# Mutations in a nanobody designed against a DUF4258 domain-containing protein

The target was a DUF4258 domain-containing protein.

Target sequence: MDSPSNRSRTLSEVIPDFGFHKITIRRHAFEQMYIRRISEDDIEEIILTGKVIEQYPDDYPLPSYLICGFARARMLHVVAAFNCDAGDIIVITAYEPDDDHFVSGKTRREL

Starting nanobody, numbered sequentially along the chain: QVQLQESGGGLVQPGGSLRLSCAASGTIVSEHRMGWYRQAPGKERELVASITSHNIAIYAESVEGRFTISRDNVKNTLYLQMNSLKPEDTAMYYCRDEDEGSWGQGTQVTVSS

Predicted complex (target, then binder):
């Protein structure tokens, strides 16, 4: 498994010994997914194939990650934490990035 | 023709357990994305748990740690083990073949003291 010099990396490339066997979706995230018409299949696709564009190592109770990718031709952001003890991905929220906050859906704009 | 038949629902006290079964014909449970949904009166049907095409279990946070989705490939049956049941778990529970879009008829779960 070669690591390119590319700065965009999947979640599995960012987290050492990454592996999971379940995904838990927080109630707020389900509500946002309903509003934004994001399915559970979309979430799994982004987690498996998307690129980590921001990391939040100080998030409570677990470090979290902003993942950007495509599902059903839609660019989506998923904010998720990884509980390595449980082998669980915890989905905090999901949305389509907007131009007010991100350039090309990947680079956060300055305030 | 896909046919899904749920069973195992019933009346149970808070803290109790039930195991729901979804017997399938006309489809292969081990080869499809499968899910459990529930609908309480006056509410929209919501996902409870599912198994993805990569055999990953997905849970709503409200049931995580209490419910376990599984399947038996020999019996072509999907299960939902429900532990530590709460009154808010009261609903009609439905099995769904996510790849076919097919639904079962549902089984009622009622959690009441």
């Amino acid at each position: 498994m070669d690591s390119p010099s590319n700065r965009s990396r999947t979640l599995s490339e960012v987290i050492p010994d990454f592996g999971f066997h379940k995904i838990t979706i927080r109630r707020h995230a389900f509500e946002q997914m309903y509003i934004r018409r994001i399915s559970e299949d979309d979430i799994e696709e982004i987690i498996l194939t998307g690129k980590v564009i921001e990391q939040y190592p100080d998030d409570y109770p677990l470090p979290s990650y902003l993942i950007c990718g495509f599902a059903r031709a839609r660019m989506l952001h998923v904010v998720a934490a990884f509980n390595c003890d449980a082998g669980d991905i915890i989905v905090i929220t999901a949305y389509e990035p907007d131009d007010d906050h991100f350039v090309s859906g990947k680079t956060r704009r300055e305030l | 023709q896909v046919q899904l038949q749920e069973s195992g629902g019933g009346l149970v006290q808070p803290g109790g357990s039930l195991r729901l079964s979804c017997a399938a014909s006309g489809t292969i449970v081990s080869e499809h994305r499968m899910g459990w949904y529930r609908q309480a009166p006056g509410k929209e049907r919501e996902l409870v748990a599912s198994i993805t095409s990569h055999n990953i279990a997905i849970y709503a946070e409200s049931v995580e740690g209490r419910f376990t989705i599984s399947r038996d490939n020999v019996k072509n049956t999907l299960y939902l083990q429900m532990n530590s049941l709460k009154p808010e778990d009261t609903a009609m529970y439905y099995c769904r073949d996510e790849d076919e879009g097919s639904w079962g008829q549902g089984t009622q779960v009622t959690v009441s003291s």

All structures and binding effects described here were computed, and only experiments could confirm them.

## CDR2 along target residues 20–25

For S53N+A57I, the predicted effect was strongly negative relative to the starting design. In that design, the binder's S53 only grazed target E44, while the backbone of A57 hydrogen-bonded to the backbone of target H21 and I23. A β-branched isoleucine might disturb this pairing, but the mutant could not be placed reliably on the target, so the cause remained unclear. The starting design stayed as the template, the best design so far and the basis for the next mutant.

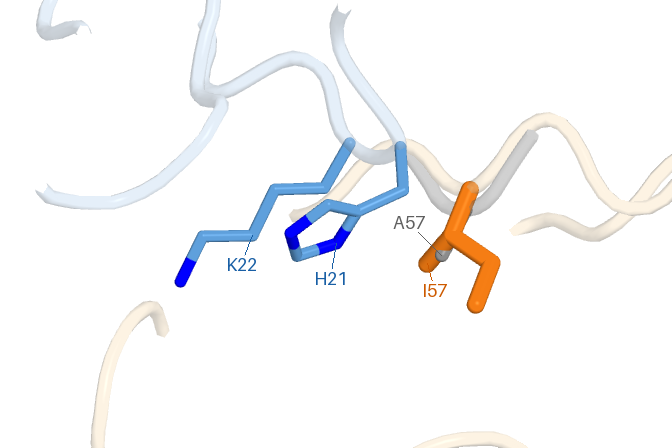
A57I laid onto the template's pose near target H21 and K22, with the old side chain gray, the new one orange and target residues blue. In every panel, a dashed line is a polar contact in that particular model; some don't hold up in repeat predictions, and the text doesn't count them.

H54I+I58L was predicted to be severely damaging. The binder's H54 had hydrogen-bonded to target E44 and rested against L48, and I58 had lain against target I23, I25 and E40. No reliable complex emerged. Isoleucine at 54 cannot form a side-chain hydrogen bond with a carboxylate, which may have mattered more than the conservative exchange at 58.

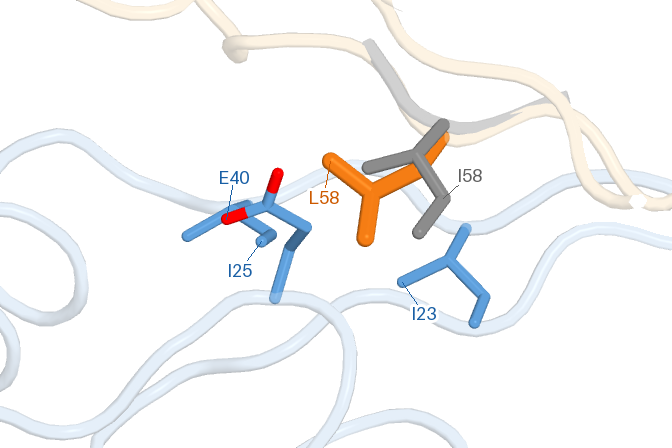
I58L beside target I23, I25 and E40.

I56E+A57P+Y59F gave a large predicted loss. The binder's I56 had covered target F20, H21, K22 and I23, A57 had paired with the target backbone, and Y59 had touched target K22 while its backbone bonded to I23 and I25. Glutamate would bring a charge to a partly nonpolar patch near target E44, a plausible cost. With the mutant's position unresolved, however, the mutations could not be judged separately.

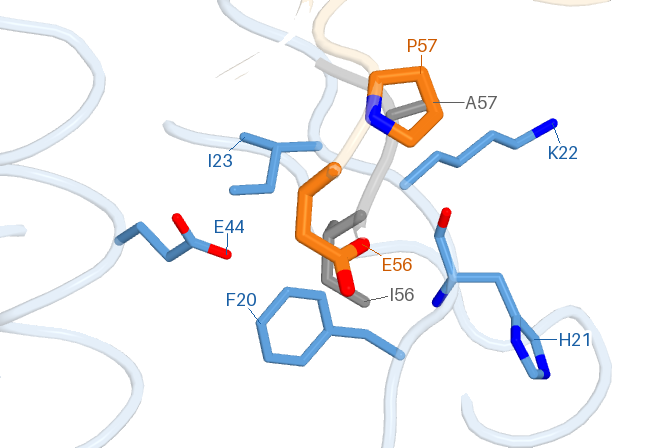
I56E and A57P with target F20, H21, K22, I23 and E44.

H54R+I56H+A57L was computed to be favorable and became the template. Where histidine had offered a hydrogen bond, the binder's R54 formed salt bridges with target E44 and E45, still touching L48. H56 kept contact with target F20 and H21, left K22 and I23, and reached L48 and E44, hydrogen-bonding to the latter. L57 retained the backbone pairing, although the binder's E61 lost its bond to the backbone of target R27. A long, positive side chain suits this acidic helix and may explain the gain, but it was not tested alone.

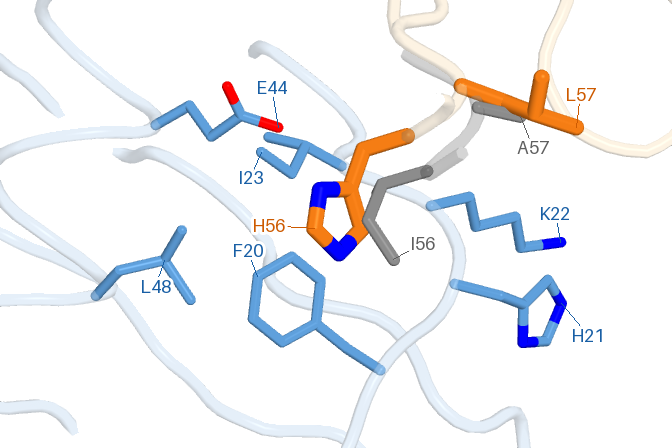
I56H and A57L with target F20, H21, K22, I23, E44 and L48.

L57P+I58L brought a predicted gain and was carried forward. Proline has no amide hydrogen, and the binder's P57 gave up the backbone bond to target H21, but it kept the one to I23 and settled against H21 and K22. Its ring may also have stiffened the loop. L58 touched the same target residues as isoleucine, and the binder's S53 gained a backbone hydrogen bond to target D41. Both new residues had appeared in unfavorable mutants, so those losses probably reflected the accompanying mutations or the earlier template.

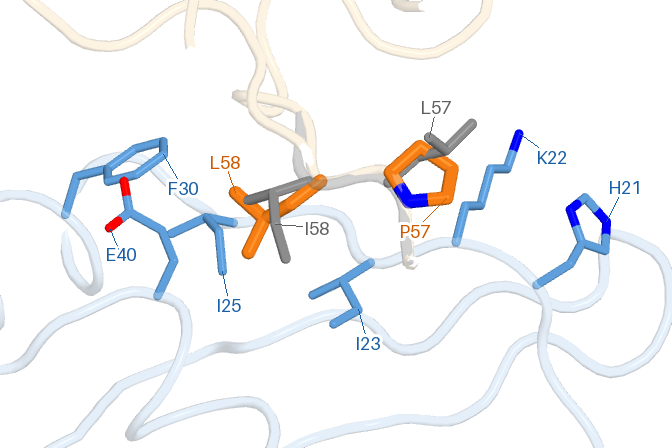
I58L and L57P with target H21, K22, I23, I25, F30 and E40.

## CDR1 and CDR2 between the target's strand and acidic helix

R33K+S53G+Y59R was computed to be highly unfavorable, leaving the template unchanged. The binder's R33, in CDR1, had formed a salt bridge with target D41, to which S53 also hydrogen-bonded, and Y59 had lain against target K22. No dependable arrangement was found for the mutant. Shorter lysine and flexible glycine might have loosened the hold on D41, while arginine at 59 might have been repelled by K22.

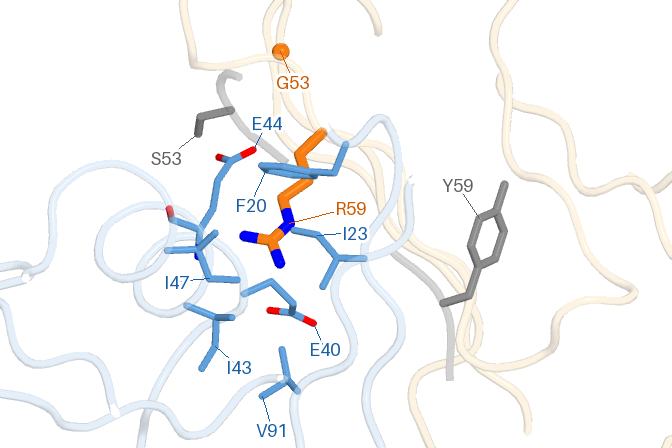
Y59R and S53G laid onto the template's pose, with target F20, I23, E40, I43, E44, I47 and V91.

A large loss was predicted for H56P+L58F. The binder's H56 had touched target F20 and H21 and hydrogen-bonded to E44, and L58 had fitted against target I23, I25 and E40. The mutant's placement was too uncertain to read contacts from. A proline directly before P57 could have distorted the loop, and phenylalanine could have been too bulky for its site.

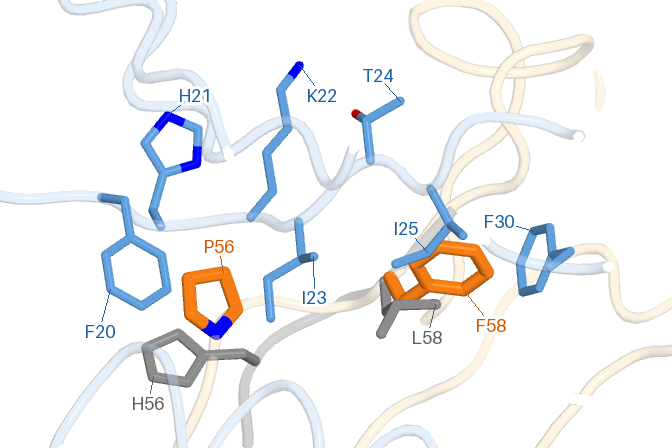
L58F and H56P laid onto the template's pose, with target F20, H21, K22, I23, T24, I25 and F30.

The predicted effect of R33N+T52K+R54K was strongly negative. In the template, the binder's R33 paired with target D41, T52 hydrogen-bonded to target E44, and R54 paired with target E45. Although the mutant kept the same net charge, it yielded no convincing complex. This suggested that the position and shape of the groups facing the acidic helix mattered beyond their total charge.

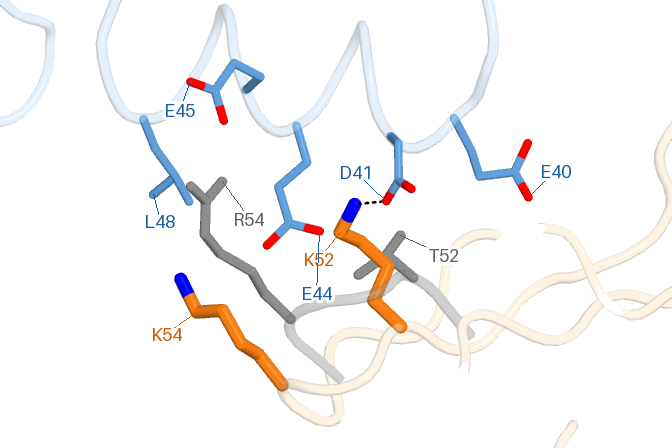
T52K and R54K facing target E40, D41, E44, E45 and L48.

P57L+L58T was predicted to be very damaging, and its binding mode could not be established. It removed the proline that lay against target H21 and K22 and the leucine that contacted target I23, I25 and E40. Leucine at 57 had been part of an earlier template, so threonine was the likelier problem, being smaller and more polar than suits the target's isoleucines.

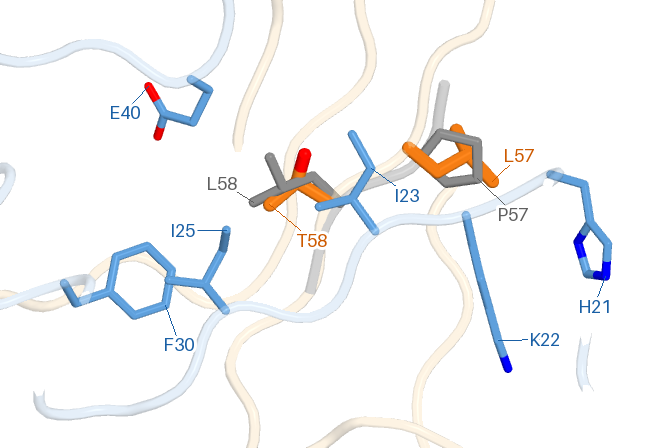
L58T and P57L laid onto the template's pose, with target H21, K22, I23, I25, F30 and E40.

T52D+P57M also produced a large predicted loss, with no trustworthy complex. The binder's T52 had hydrogen-bonded to target E44, and aspartate would instead present a like charge to that glutamate. Such repulsion was a reasonable explanation, though replacing the proline beside target H21 and K22 may have contributed.

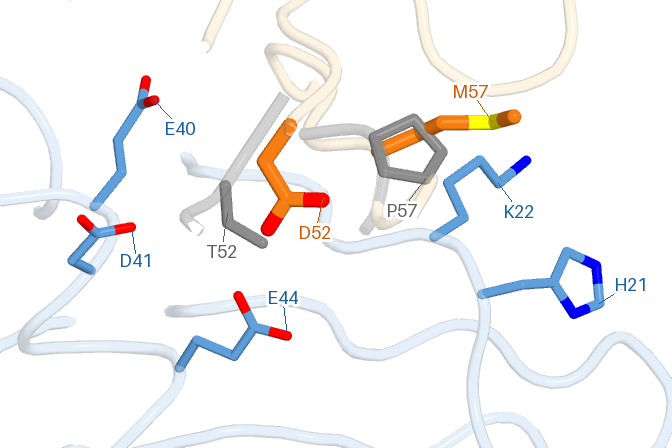
P57M and T52D with target H21, K22, E40, D41 and E44.

S50W+R54K was computed to be strongly unfavorable. The binder's S50 had only brushed target E40, whereas R54 had contacted target E44 and L48 and formed a salt bridge with E45. The mutant could not be positioned with any certainty. Tryptophan may have lacked room where serine sat, and lysine may have been a poor substitute for arginine's broad guanidinium group.

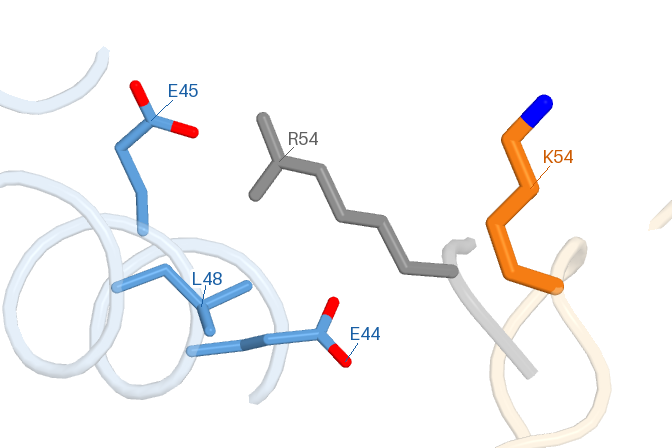
R54K laid onto the template's pose beside target E44, E45 and L48.

T52S+H56I was predicted to be highly advantageous and became the template. The binder's S52 kept the hydrogen bond to target E44 with less bulk against it. I56, the starting residue restored, gave up histidine's bond to E44 and contact with H21, and lay against target F20, I23, E44 and L48, a largely nonpolar patch suited to isoleucine. The binder's R33 gained contact with target E40 and a salt bridge with E44. Against these gains, S53 lost its bonds to target D41, and the binder's D99 came near that like-charged residue. Better nonpolar contact and easier access to E44 may both have helped.

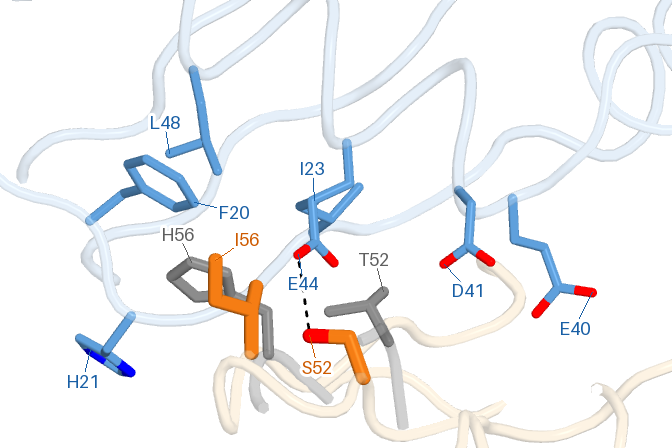
H56I and T52S with target F20, H21, I23, E40, D41, E44 and L48.

## The central contacts and their framework and CDR3 neighbors

L58F+Y59N led to a large predicted loss. The binder's F58 kept leucine's contacts and also reached target I43, while N59 kept the backbone bonds but no longer touched target K22. The binder's S53 regained its bonds to target D41, but R33 lost its salt bridges with D41 and E44, and framework L47 lost contact with target E40. The larger ring may have shifted the binder against the helix, at a cost greater than any added contact repaid.

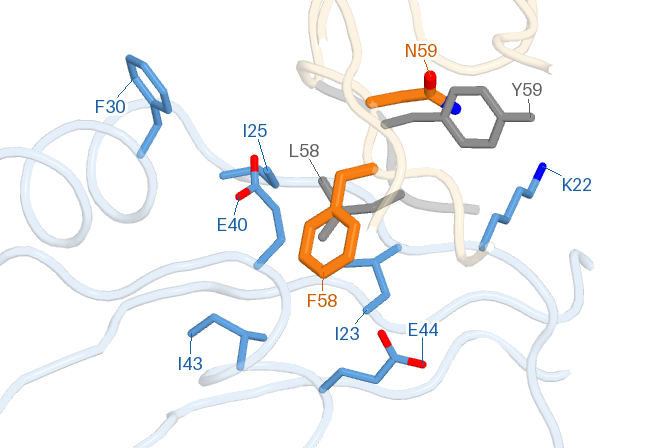
L58F and Y59N with target K22, I23, I25, F30, E40, I43 and E44.

S52N+E98N+D99N was computed to be unfavorable, though less severely. The binder's N52 still hydrogen-bonded to target E44 and pressed more closely against it. The CDR3 mutations removed like charges near target E40 and D41, and the binder's framework Y37 and E44 gained hydrogen bonds to target E40 and Y34, respectively. However, the binder's R54 lost its salt bridge with target E45 and its contact with L48, and I56 left target I23. The bulkier residue at 52 may have displaced CDR2, masking any benefit from neutralizing CDR3.

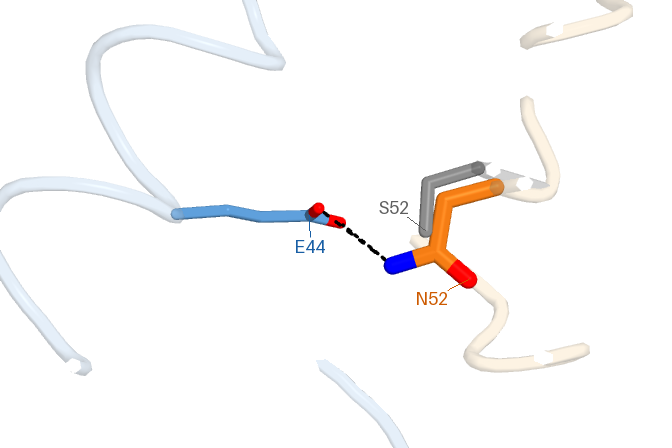
S52N beside target E44.

For R54K+L58Q, the predicted effect was strongly negative. The binder's K54 touched target E44 but reproduced neither arginine's salt bridges nor its contact with L48. Q58 hydrogen-bonded to the backbone of target E40 but lost contact with I25. The binder's R33 also lost its bridge to target E44, L47 left E40, and I56 left L48. The new polar bond apparently could not make up for the lost ionic and nonpolar contacts.

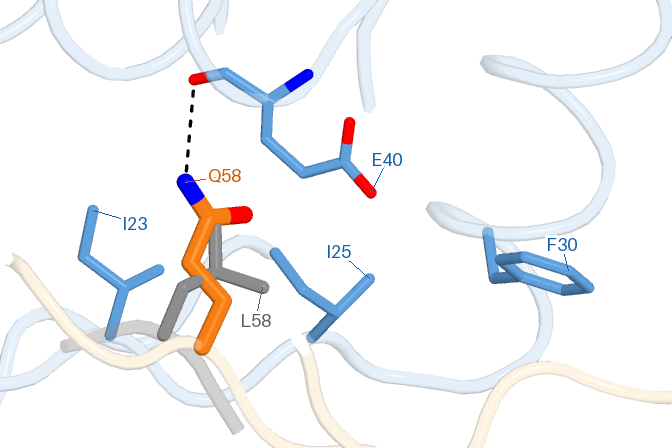
L58Q with target I23, I25, F30 and E40.

S50N+R54K+Y59L was predicted to be severely damaging. The binder's N50 made fuller contact with target E40 than serine had, and L59 preserved tyrosine's contact with target K22 and its backbone bonds. K54 again lacked the salt bridges and the contact with target L48. The binder's R33 lost its interactions with target E40 and E44, and L47 left E40, despite minor added contacts from S53, I56 and E61. The recurring pattern implicated lysine, although R54K was never tested alone.

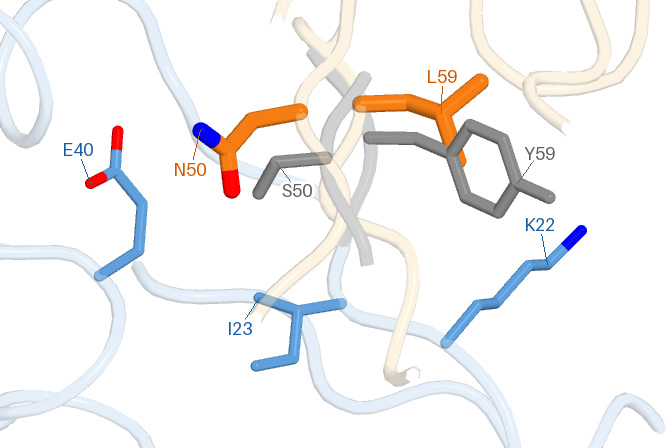
Y59L and S50N with target K22, I23 and E40.

## The interface as a whole

The best design was the T52S+H56I mutant. It differed from the start by T52S+H54R+A57P+I58L, a large predicted gain overall, and its interface was modelled with confidence.

Final sequence: QVQLQESGGGLVQPGGSLRLSCAASGTIVSEHRMGWYRQAPGKERELVASISSRNIPLYAESVEGRFTISRDNVKNTLYLQMNSLKPEDTAMYYCRDEDEGSWGQGTQVTVSS

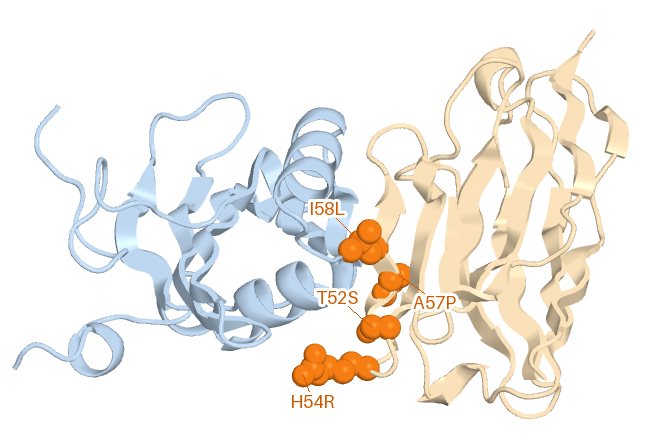
The final complex, with the target pale blue, the binder pale orange and side chains that differ from the start shown as orange spheres.

The predictions favored a binder that paired its backbone with the target's strand while presenting arginines to the acidic helix. Binder positions 57, 59 and 61 bonded to the backbone of target I23 and I25, with P57, Y59 and E64 gathered around target K22. The binder's R33 and R54 supplied salt bridges to target D41, E44 and E45, and a small hydroxyl side chain at 52 bonded to E44. Medium-sized aliphatic residues suited the nonpolar patches: binder I56 against target F20, I23 and L48, L58 against I23 and I25, and L47 against F30.

The predictions disfavored mutants that replaced either arginine or Y59, or that carried a charged or larger residue at 52, glutamate or proline at 56, an aromatic or polar residue at 58, or a larger residue at 50. Every mutant combined several mutations, so these preferences for individual positions remain inferences.